Student: How does a binder grip a site where greasy leucines and valines sit among polar glutamines, spread over helices and loops? The target is an HTH-type transcriptional repressor of NAD biosynthesis genes from Gammaproteobacteria.

Target: MHYFDPPNIEKSILRKAGINETVLVPIKPFKGALPQNCLNNVKAYIDSFGGEVQLGWIFSIMGNIALKLTAHAVVKTNEQKFLCVTPNPYRKDKVRFSPDNGVNALIVNNFLPQKLVPLITNKMLDNYLALEREMNDLRLANSGLVSQKQVLDIQLKAQVLYPSILQLAKENTSQKDYCFCGSNKKRAKCCK

Starting 64-residue minibinder: MEELEKVKKGDHVFALFPNDEGLVRPVDWIIVRDVKRDKNGKVYIKTDFFNGEFKPVSHVIKEV

Modelled complex:
Amino acid sequence: MHYFDPPNIEKSILRKAGINETVLVPIKPFKGALPQNCLNNVKAYIDSFGGEVQLGWIFSIMGNIALKLTAHAVVKTNEQKFLCVTPNPYRKDKVRFSPDNGVNALIVNNFLPQKLVPLITNKMLDNYLALEREMNDLRLANSGLVSQKQVLDIQLKAQVLYPSILQLAKENTSQKDYCFCGSNKKRAKCCK
Amino acid sequence: MEELEKVKKGDHVFALFPNDEGLVRPVDWIIVRDVKRDKNGKVYIKTDFFNGEFKPVSHVIKEV
């Protein structure tokens, strides 16, 4: 079960993270643009074609029980349009984006933060998300290069909780919902 | 851990990519595009990271 970006995210879910509006931003990477390197990709684009950096959030959901906000950078073109120049690992042509230049204050060591929001009230989920936040903090503090021991200690604790988190996701996913596994298929046509 | 011995194309994995300084880069839930192993059993995976190059991996956890 992994985080995925569904075709649509309900406004009530986004409001839980304080997000009032989003836009769909085209993804058009240039030759040499690298995944998970959005700040550098944007800077390289601007150096060649003009525009300015626009920071904000992109979104993903795990098991219909957690929302992840990932800090992201796109180009604001001279025509006042947004353009994502970072390759998408699932080869999508658009990304849902909420502009927010307040993200600039959250960047640590040139790494962009994540925010994790529970969609249900559950202590096991809170504990699991706390471990994910600990992992994210470790990466931010160390520029993405970390001790294997520290990472594995956190990940082993998360693995102990994961069967319960998977069961919780199943309980919160109907047959009509997008599957908890992250396939972007309806559950009835996926893990059933 | 035997997950490195079992990792295959199509798996979603949490992966640790070692550097030359004894540190690792953890990468969350990435798709394995290809796998190769050298004569010593060292495992390399191809993903959408690292410009699509095969990179050595020291640890993986497969999606459950």
């Amino acid at each position: 079960m992994h985080y995925f970006d569904p075709p649509n995210i309900e406004k009530s879910i986004l409001r839980k993270a304080g997000i009032n509006e989003t836009v769909l931003v085209p993804i058009k990477p240039f030759k040499g643009a690298l995944p998970q390197n959005c700040l550098n990709n944007v800077k390289a684009y601007i150096d060649s074609f003009g525009g300015e950096v626009q920071l904000g959030w992109i979104f993903s959901i795990m098991g219909n029980i957690a929302l992840k906000l990932t800090a992201h950078a796109v180009v604001k073109t001279n025509e006042q349009k947004f353009l994502c120049v970072t390759p998408n690992p699932y080869r999508k042509d658009k990304v849902r984006f909420s502009p927010d230049n307040g993200v600039n204050a959250l960047i640590v060591n040139n790494f962009l933060p994540q925010k994790l929001v529970p969609l249900i009230t559950n202590k096991m989920l809170d504990n699991y998300l706390a471990l994910e936040r600990e992992m994210n903090d470790l990466r931010l503090a160390n520029s993405g290069l970390v001790s294997q021991k520290q990472v594995l200690d956190i990940q082993l604790k998360a693995q102990v909780l994961y069967p319960s988190i998977l069961q919780l996701a199943k309980e919160n996913t109907s047959q009509k919902d997008y599957c908890f596994c992250g396939s972007n298929k309806k559950r009835a046509k996926c893990c059933k | 851990m035997e997950e490195l011995e079992k990792v295959k194309k199509g798996d979603h994995v949490f992966a640790l990519f070692p550097n030359d300084e004894g540190l690792v880069r953890p990468v969350d839930w990435i798709i394995v595009r290809d796998v190769k192993r050298d004569k010593n059993g060292k495992v390399y995976i191809k993903t959408d990271f690292f410009n699509g190059e095969f990179k050595p991996v020291s640890h993986v956890i497969k999606e459950v």

Tutor: It must bury carbon without stranding hydrogen-bonding groups. All structures and binding outcomes here are computed, not measured. Edited residues are the binder's; their contacts are the target's.

Student: Binder F14 rests on target V151 and Q155, and N19 grazes L145. V24 touches Q148 and pairs backbones with V146. Is F14S/N19L/V24L a gain or a loss?

Tutor: A large predicted loss, with no credible pose. Removing the ring or crowding the backbone pairing could be responsible.

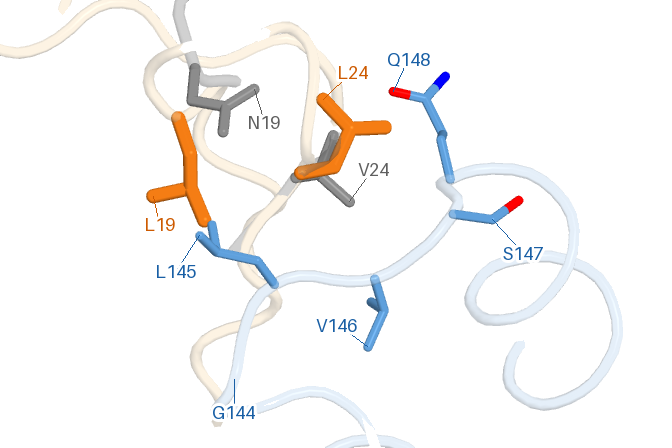
V24L and N19L, overlaid on the earlier pose near target G144 to Q148, with old side chains gray, new ones orange and target residues blue. Each close-up shows one of several predicted models, with close polar atoms joined by dashes; the text goes by what most predictions agree on, which may be fewer bonds.

Student: What is the verdict on F14W/F49V? F14 lies on V151 and Q155, F49 on Q36.

Tutor: Favourable; predicted binding rises, and this becomes the parent sequence. W14 adds target L152, while V49 only brushes Q36. The broader ring may cover the helix better, though neither edit is isolated.

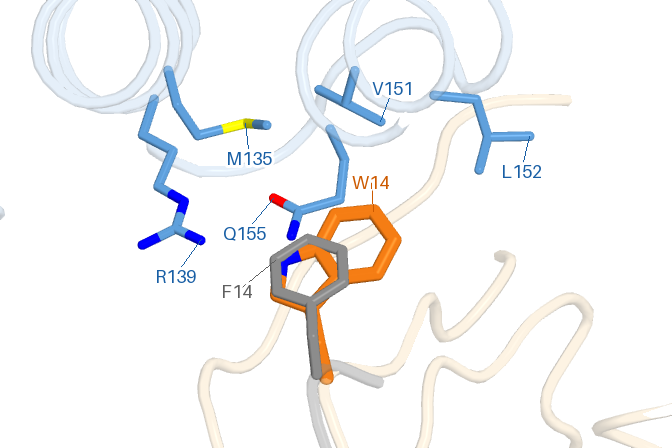
F14W beside target V151, L152 and Q155.

Student: W29 grazes Q155 and Q159, S58 hydrogen-bonds to Q148, and E63 bonds to target M1 and H2. Does W29N/S58T/E63H make the binder stickier?

Tutor: Yes, in the model, so all three carry forward. N29 skims target H2, Y3, Q36 and K68, T58 keeps the bond, and H63 rests against H2. Binder D28 and I31 gain Q36 and P89, so shedding the bulky tryptophan may let this edge settle.

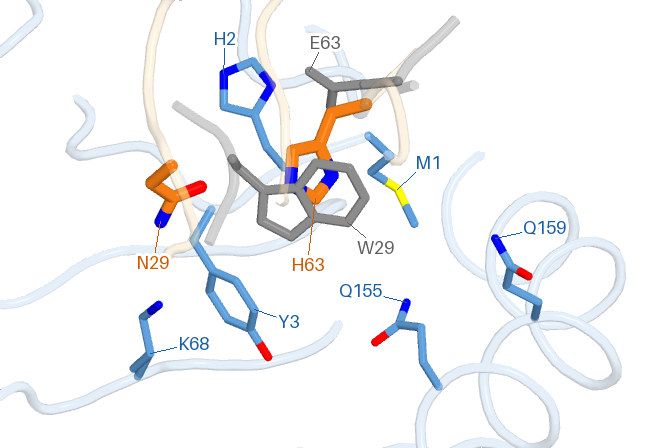
E63H and W29N with target M1, H2, Y3 and K68.

Student: D20 has no steady partner, and H59 touches L152. Should I prioritize D20K/H59Y?

Tutor: No particular reason; predicted binding is level. K20 stays free and Y59 still meets L152, so either ring seems adequate.

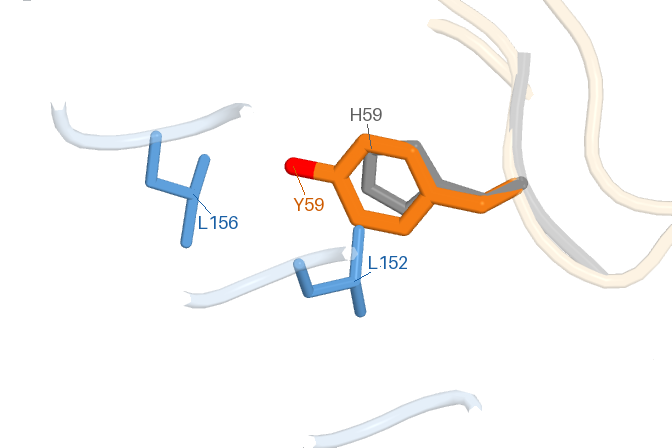
H59Y near target L152 and L156.

Student: V27 and N29 make only glancing contacts, including Q36, while I61 lies on Q155 and Q159. Is V27I/N29R/I61V tolerated?

Tutor: No, predicted affinity falls. R29 reaches target Y90 and bonds to Q36, but the shorter V61 loses Q155. Binder H12 and V64 also lose contacts at the target's N-terminus, perhaps outweighing the additions.

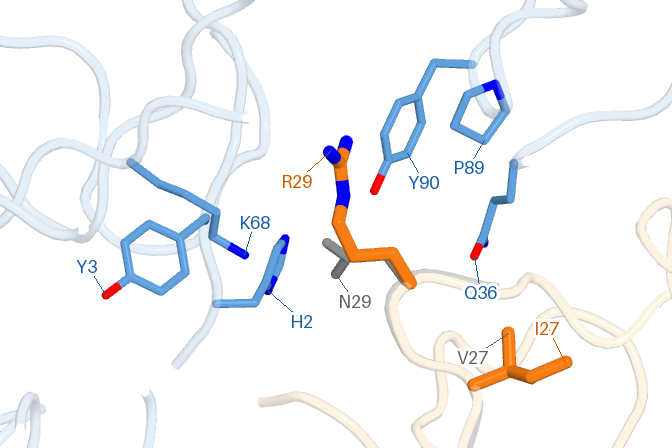
N29R and V27I near target Y3, Q36 and Y90.

Student: W14 covers V151, L152 and Q155, V24 pairs with V146, and R25 leans on L145. Gain or loss for W14Y/V24I/R25N?

Tutor: A large computed loss. Y14 retains only Q155, I24 keeps the backbone bond but stops packing against V146, and N25 trades L145 for a bond to R139. Reduced nonpolar burial is a plausible cause.

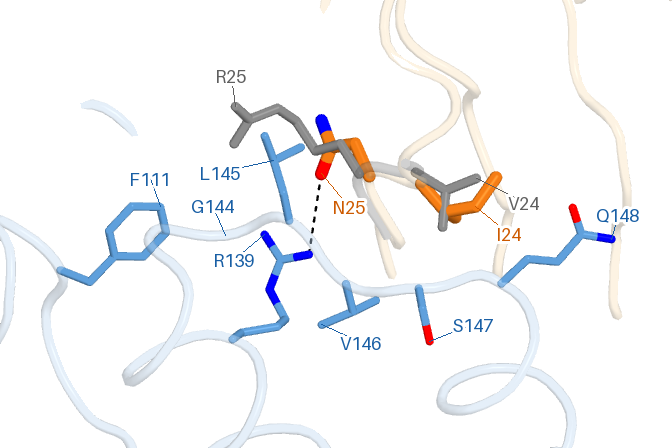
V24I and R25N with target R139, L145, V146 and Q148.

Student: L16 contacts Q148, V151 and L152; L23 contacts L145 and V146. Your verdict on L16A/L23A?

Tutor: Unfavourable; modelled binding drops. A16 has no steady contact and A23 only skims the target loop. Methyl groups probably cannot fill the leucines' space.

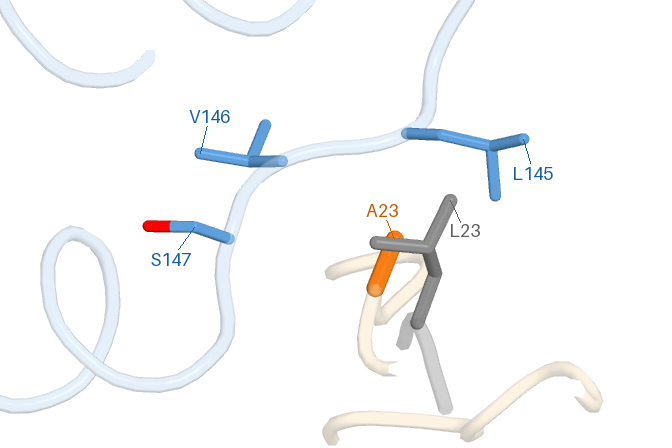
L23A beside target L145, V146 and S147.

Student: H12 touches target H2 and hydrogen-bonds to Y90, and V24 sits against V146 and Q148. Is H12Y/V24E stickier?

Tutor: No, it is predicted to be far less sticky. Y12 keeps both neighbours but loses the bond. E24 keeps the backbone pairing and bonds to Q148, yet gives up packing on V146. A carboxylate may be costly to bury there.

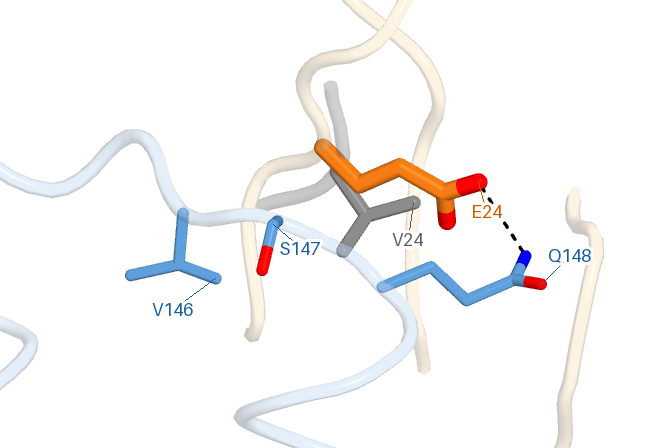
V24E beside target V146, S147 and Q148.

Student: R25 leans on L145, and N29 has only faint contacts. Should I prioritize R25Y/N29G?

Tutor: Not especially; expected binding is unchanged. Y25 covers L145 and G144, and G29 grazes Q36. Binder W14 shifts from its helix patch to target M135 and R139, so contacts seem exchanged more than added.

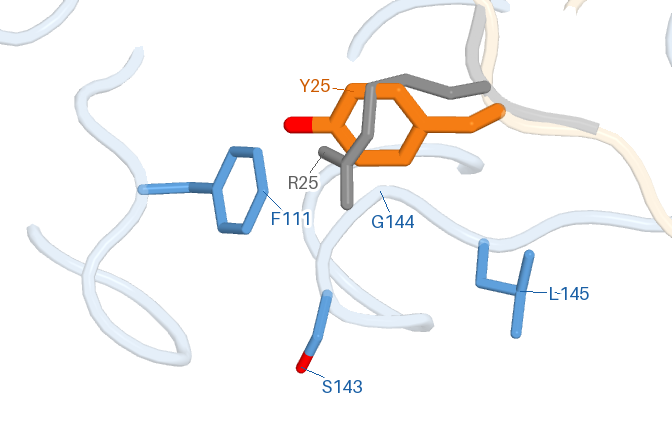
R25Y near target G144 and L145.

Student: H59 touches L152, and H63 touches target H2. Is H59Y/H63Y tolerated?

Tutor: Yes, with predicted affinity unchanged. Both tyrosines keep those partners, and Y63 adds target M1. These positions apparently accept either ring.

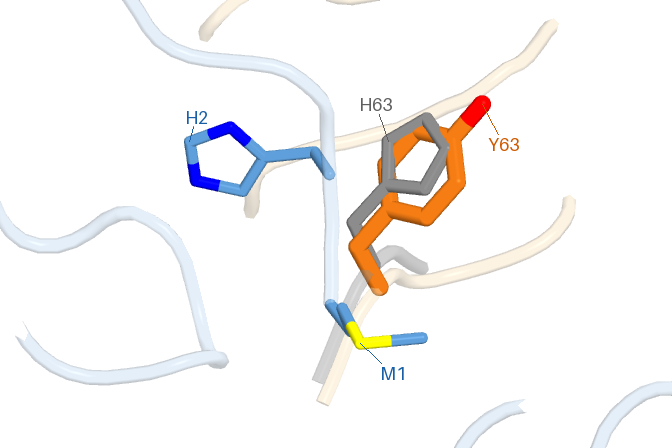
H63Y with target M1 and H2.

Student: N19 now rests on L145, T58 bonds to Q148, and I61 spans Q155 and Q159. Gain or loss for N19M/T58H/I61Y?

Tutor: A large loss in the prediction. M19 keeps L145, but H58 touches Q148 without bonding and Y61 loses Q159. Binder W14 and L16 both leave L152, suggesting that the bulkier residues push the helix away.

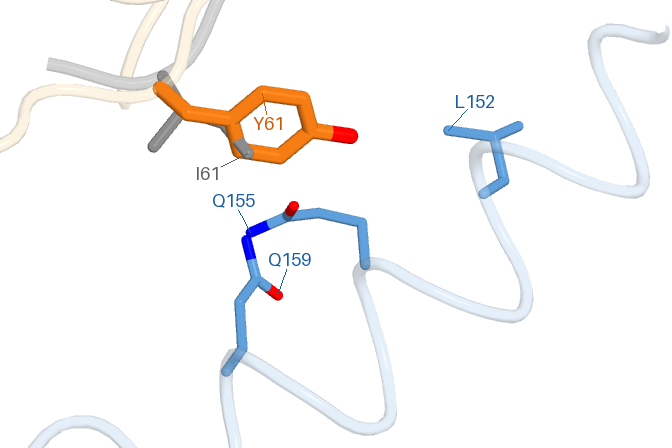
I61Y beside target L152, Q155 and Q159.

Student: L23 and V24 hold the target loop at L145 and V146, while R33 sits near the like-charged R91. What verdict for L23F/V24L/R33Q?

Tutor: Strongly unfavourable; no reliable complex is predicted. Any relief of repulsion fails to rescue it. Both variants containing L24 lack a clear pose, which casts suspicion on that edit without isolating it.

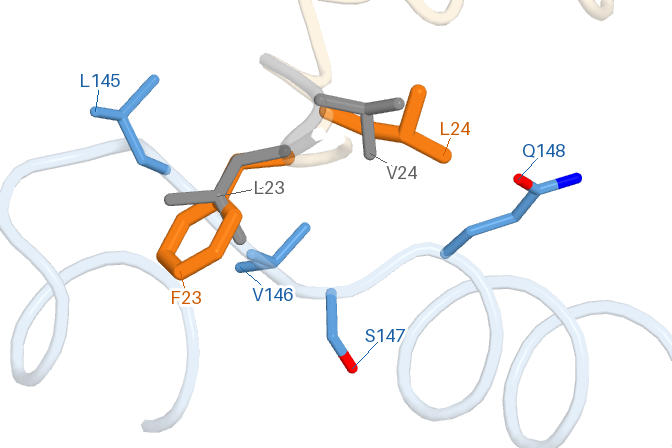
V24L and L23F with target L145 to Q148.

Student: L16 nestles against Q148, V151 and L152, and D28's backbone bonds to Q36. Does L16A/D28A make it stickier?

Tutor: No, less sticky in the model. A28 keeps the bond, which needs no side chain, while A16 again loses its partners. That repetition points toward the missing leucine.

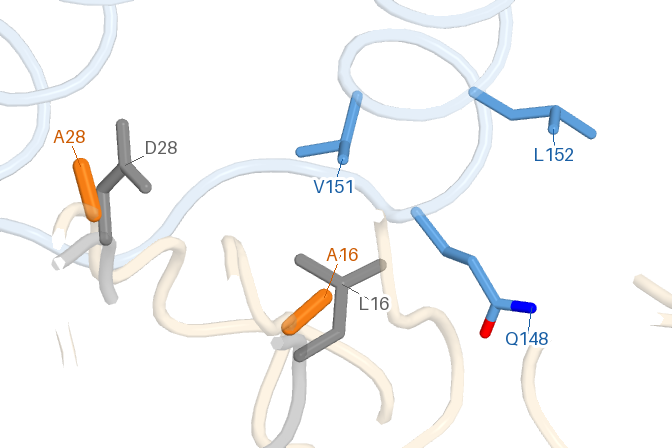
L16A and D28A with target Q148, V151 and L152.

Student: L23 touches L145 and V146, R25 touches L145, and H63 touches target H2. Should I prioritize L23Y/R25F/H63M?

Tutor: No; predicted binding falls sharply, leaving no trustworthy pose. Two rings may crowd the loop, although tyrosine at 25 was accommodated earlier.

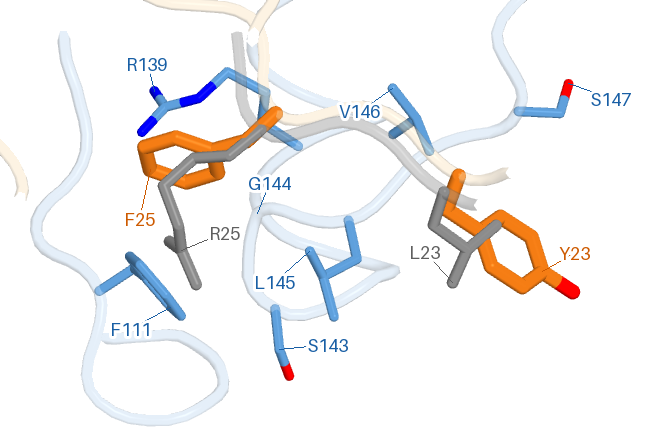
L23Y and R25F near target R139, L145 and V146.

Student: Binder E2 and D20 have no steady partners, and V27 brushes Q36. Is E2N/D20K/V27K tolerated?

Tutor: Yes, and predicted affinity improves, making this the parent sequence. N2 and K20 remain free, and K27 still only brushes Q36, so their contacts don't explain it. Elsewhere, binder M1 and G22 gain backbone bonds to Q159 and Q148, though some packing is lost.

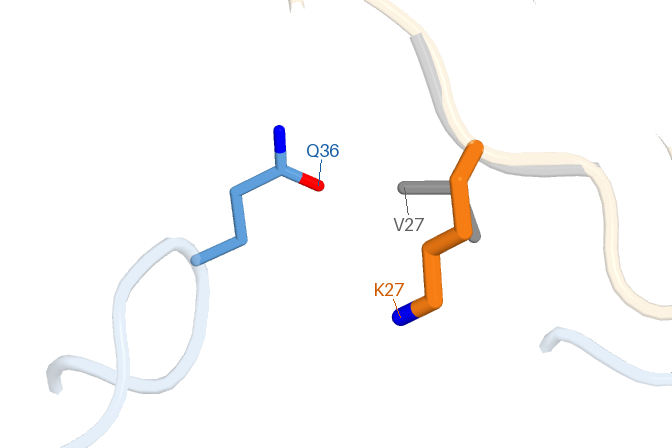
V27K beside target Q36.

Student: L23 and R25 both rest on L145, and D48 on P35. Gain or loss for L23F/R25K/D48M?

Tutor: A predicted loss. F23 adds V146 and S147, and M48 adds P89, but K25 hardly reaches L145. Binder D28 loses its Q36 bond and I31 loses P89, so the larger groups may displace useful contacts.

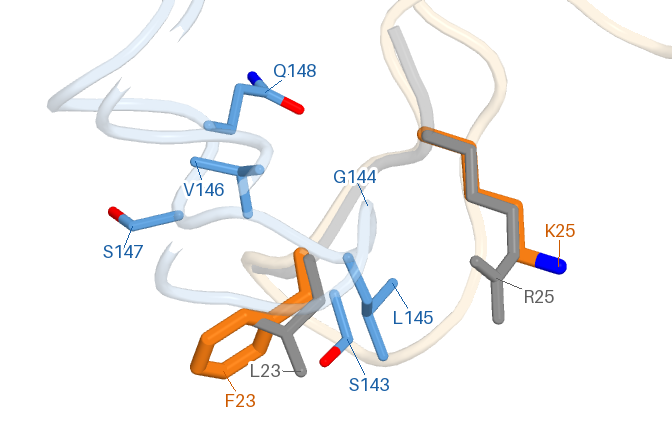
L23F and R25K along target S143 to Q148.

Student: H12 touches target H2 and Y90, bonding to the latter; L23 touches L145, and V49 touches Q36. Your verdict on H12N/L23Q/V49L?

Tutor: Neutral; computed binding is flat. N12 preserves the Y90 bond, Q23 still lies on L145, and L49 adds P35, while a few contacts elsewhere come and go. The polar replacements seem able to do the essential jobs.

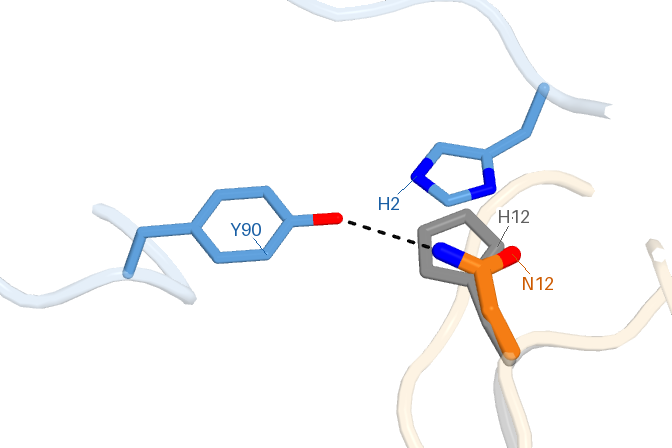
H12N with target H2 and Y90.

Student: Which design comes out best, and what does this target want?

Tutor: The one combining F14W/F49V, W29N/S58T/E63H and E2N/D20K/V27K. It is predicted to bind far better than the start, with a confidently modelled interface.

Final sequence: MNELEKVKKGDHVWALFPNKEGLVRPKDNIIVRDVKRDKNGKVYIKTDVFNGEFKPVTHVIKHV

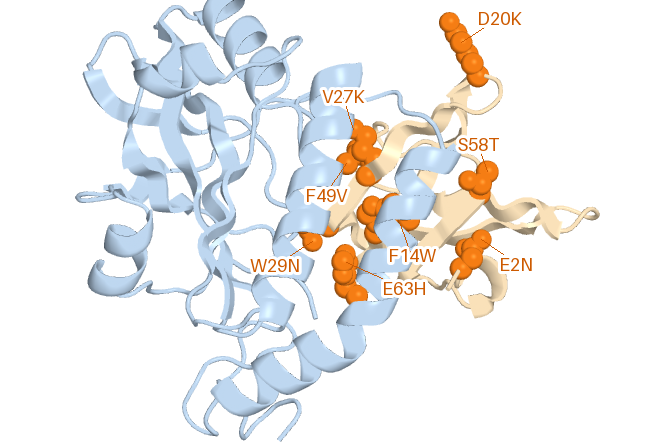
The final complex, target pale blue and binder pale orange, with side chains changed from the start as orange spheres.

Tutor: Because edits came in groups, each preference is an inference. The predictions favor tryptophan at binder 14, leucine at 16 and isoleucine at 61, covering the target helix from V151 to Q159. They favor valine at 24, its backbone paired with target V146; every variant replacing it fares far worse.

Against target L145, binder 23 suits leucine or glutamine, and 25 arginine or tyrosine. Binder 12 suits histidine or asparagine, bonding to target Y90, and 58 a small hydroxyl side chain near target Q148. Binder 59 and 63 accept histidine or tyrosine. Avoid alanine at 16, rings at 23, and added bulk at 58 and 61 together.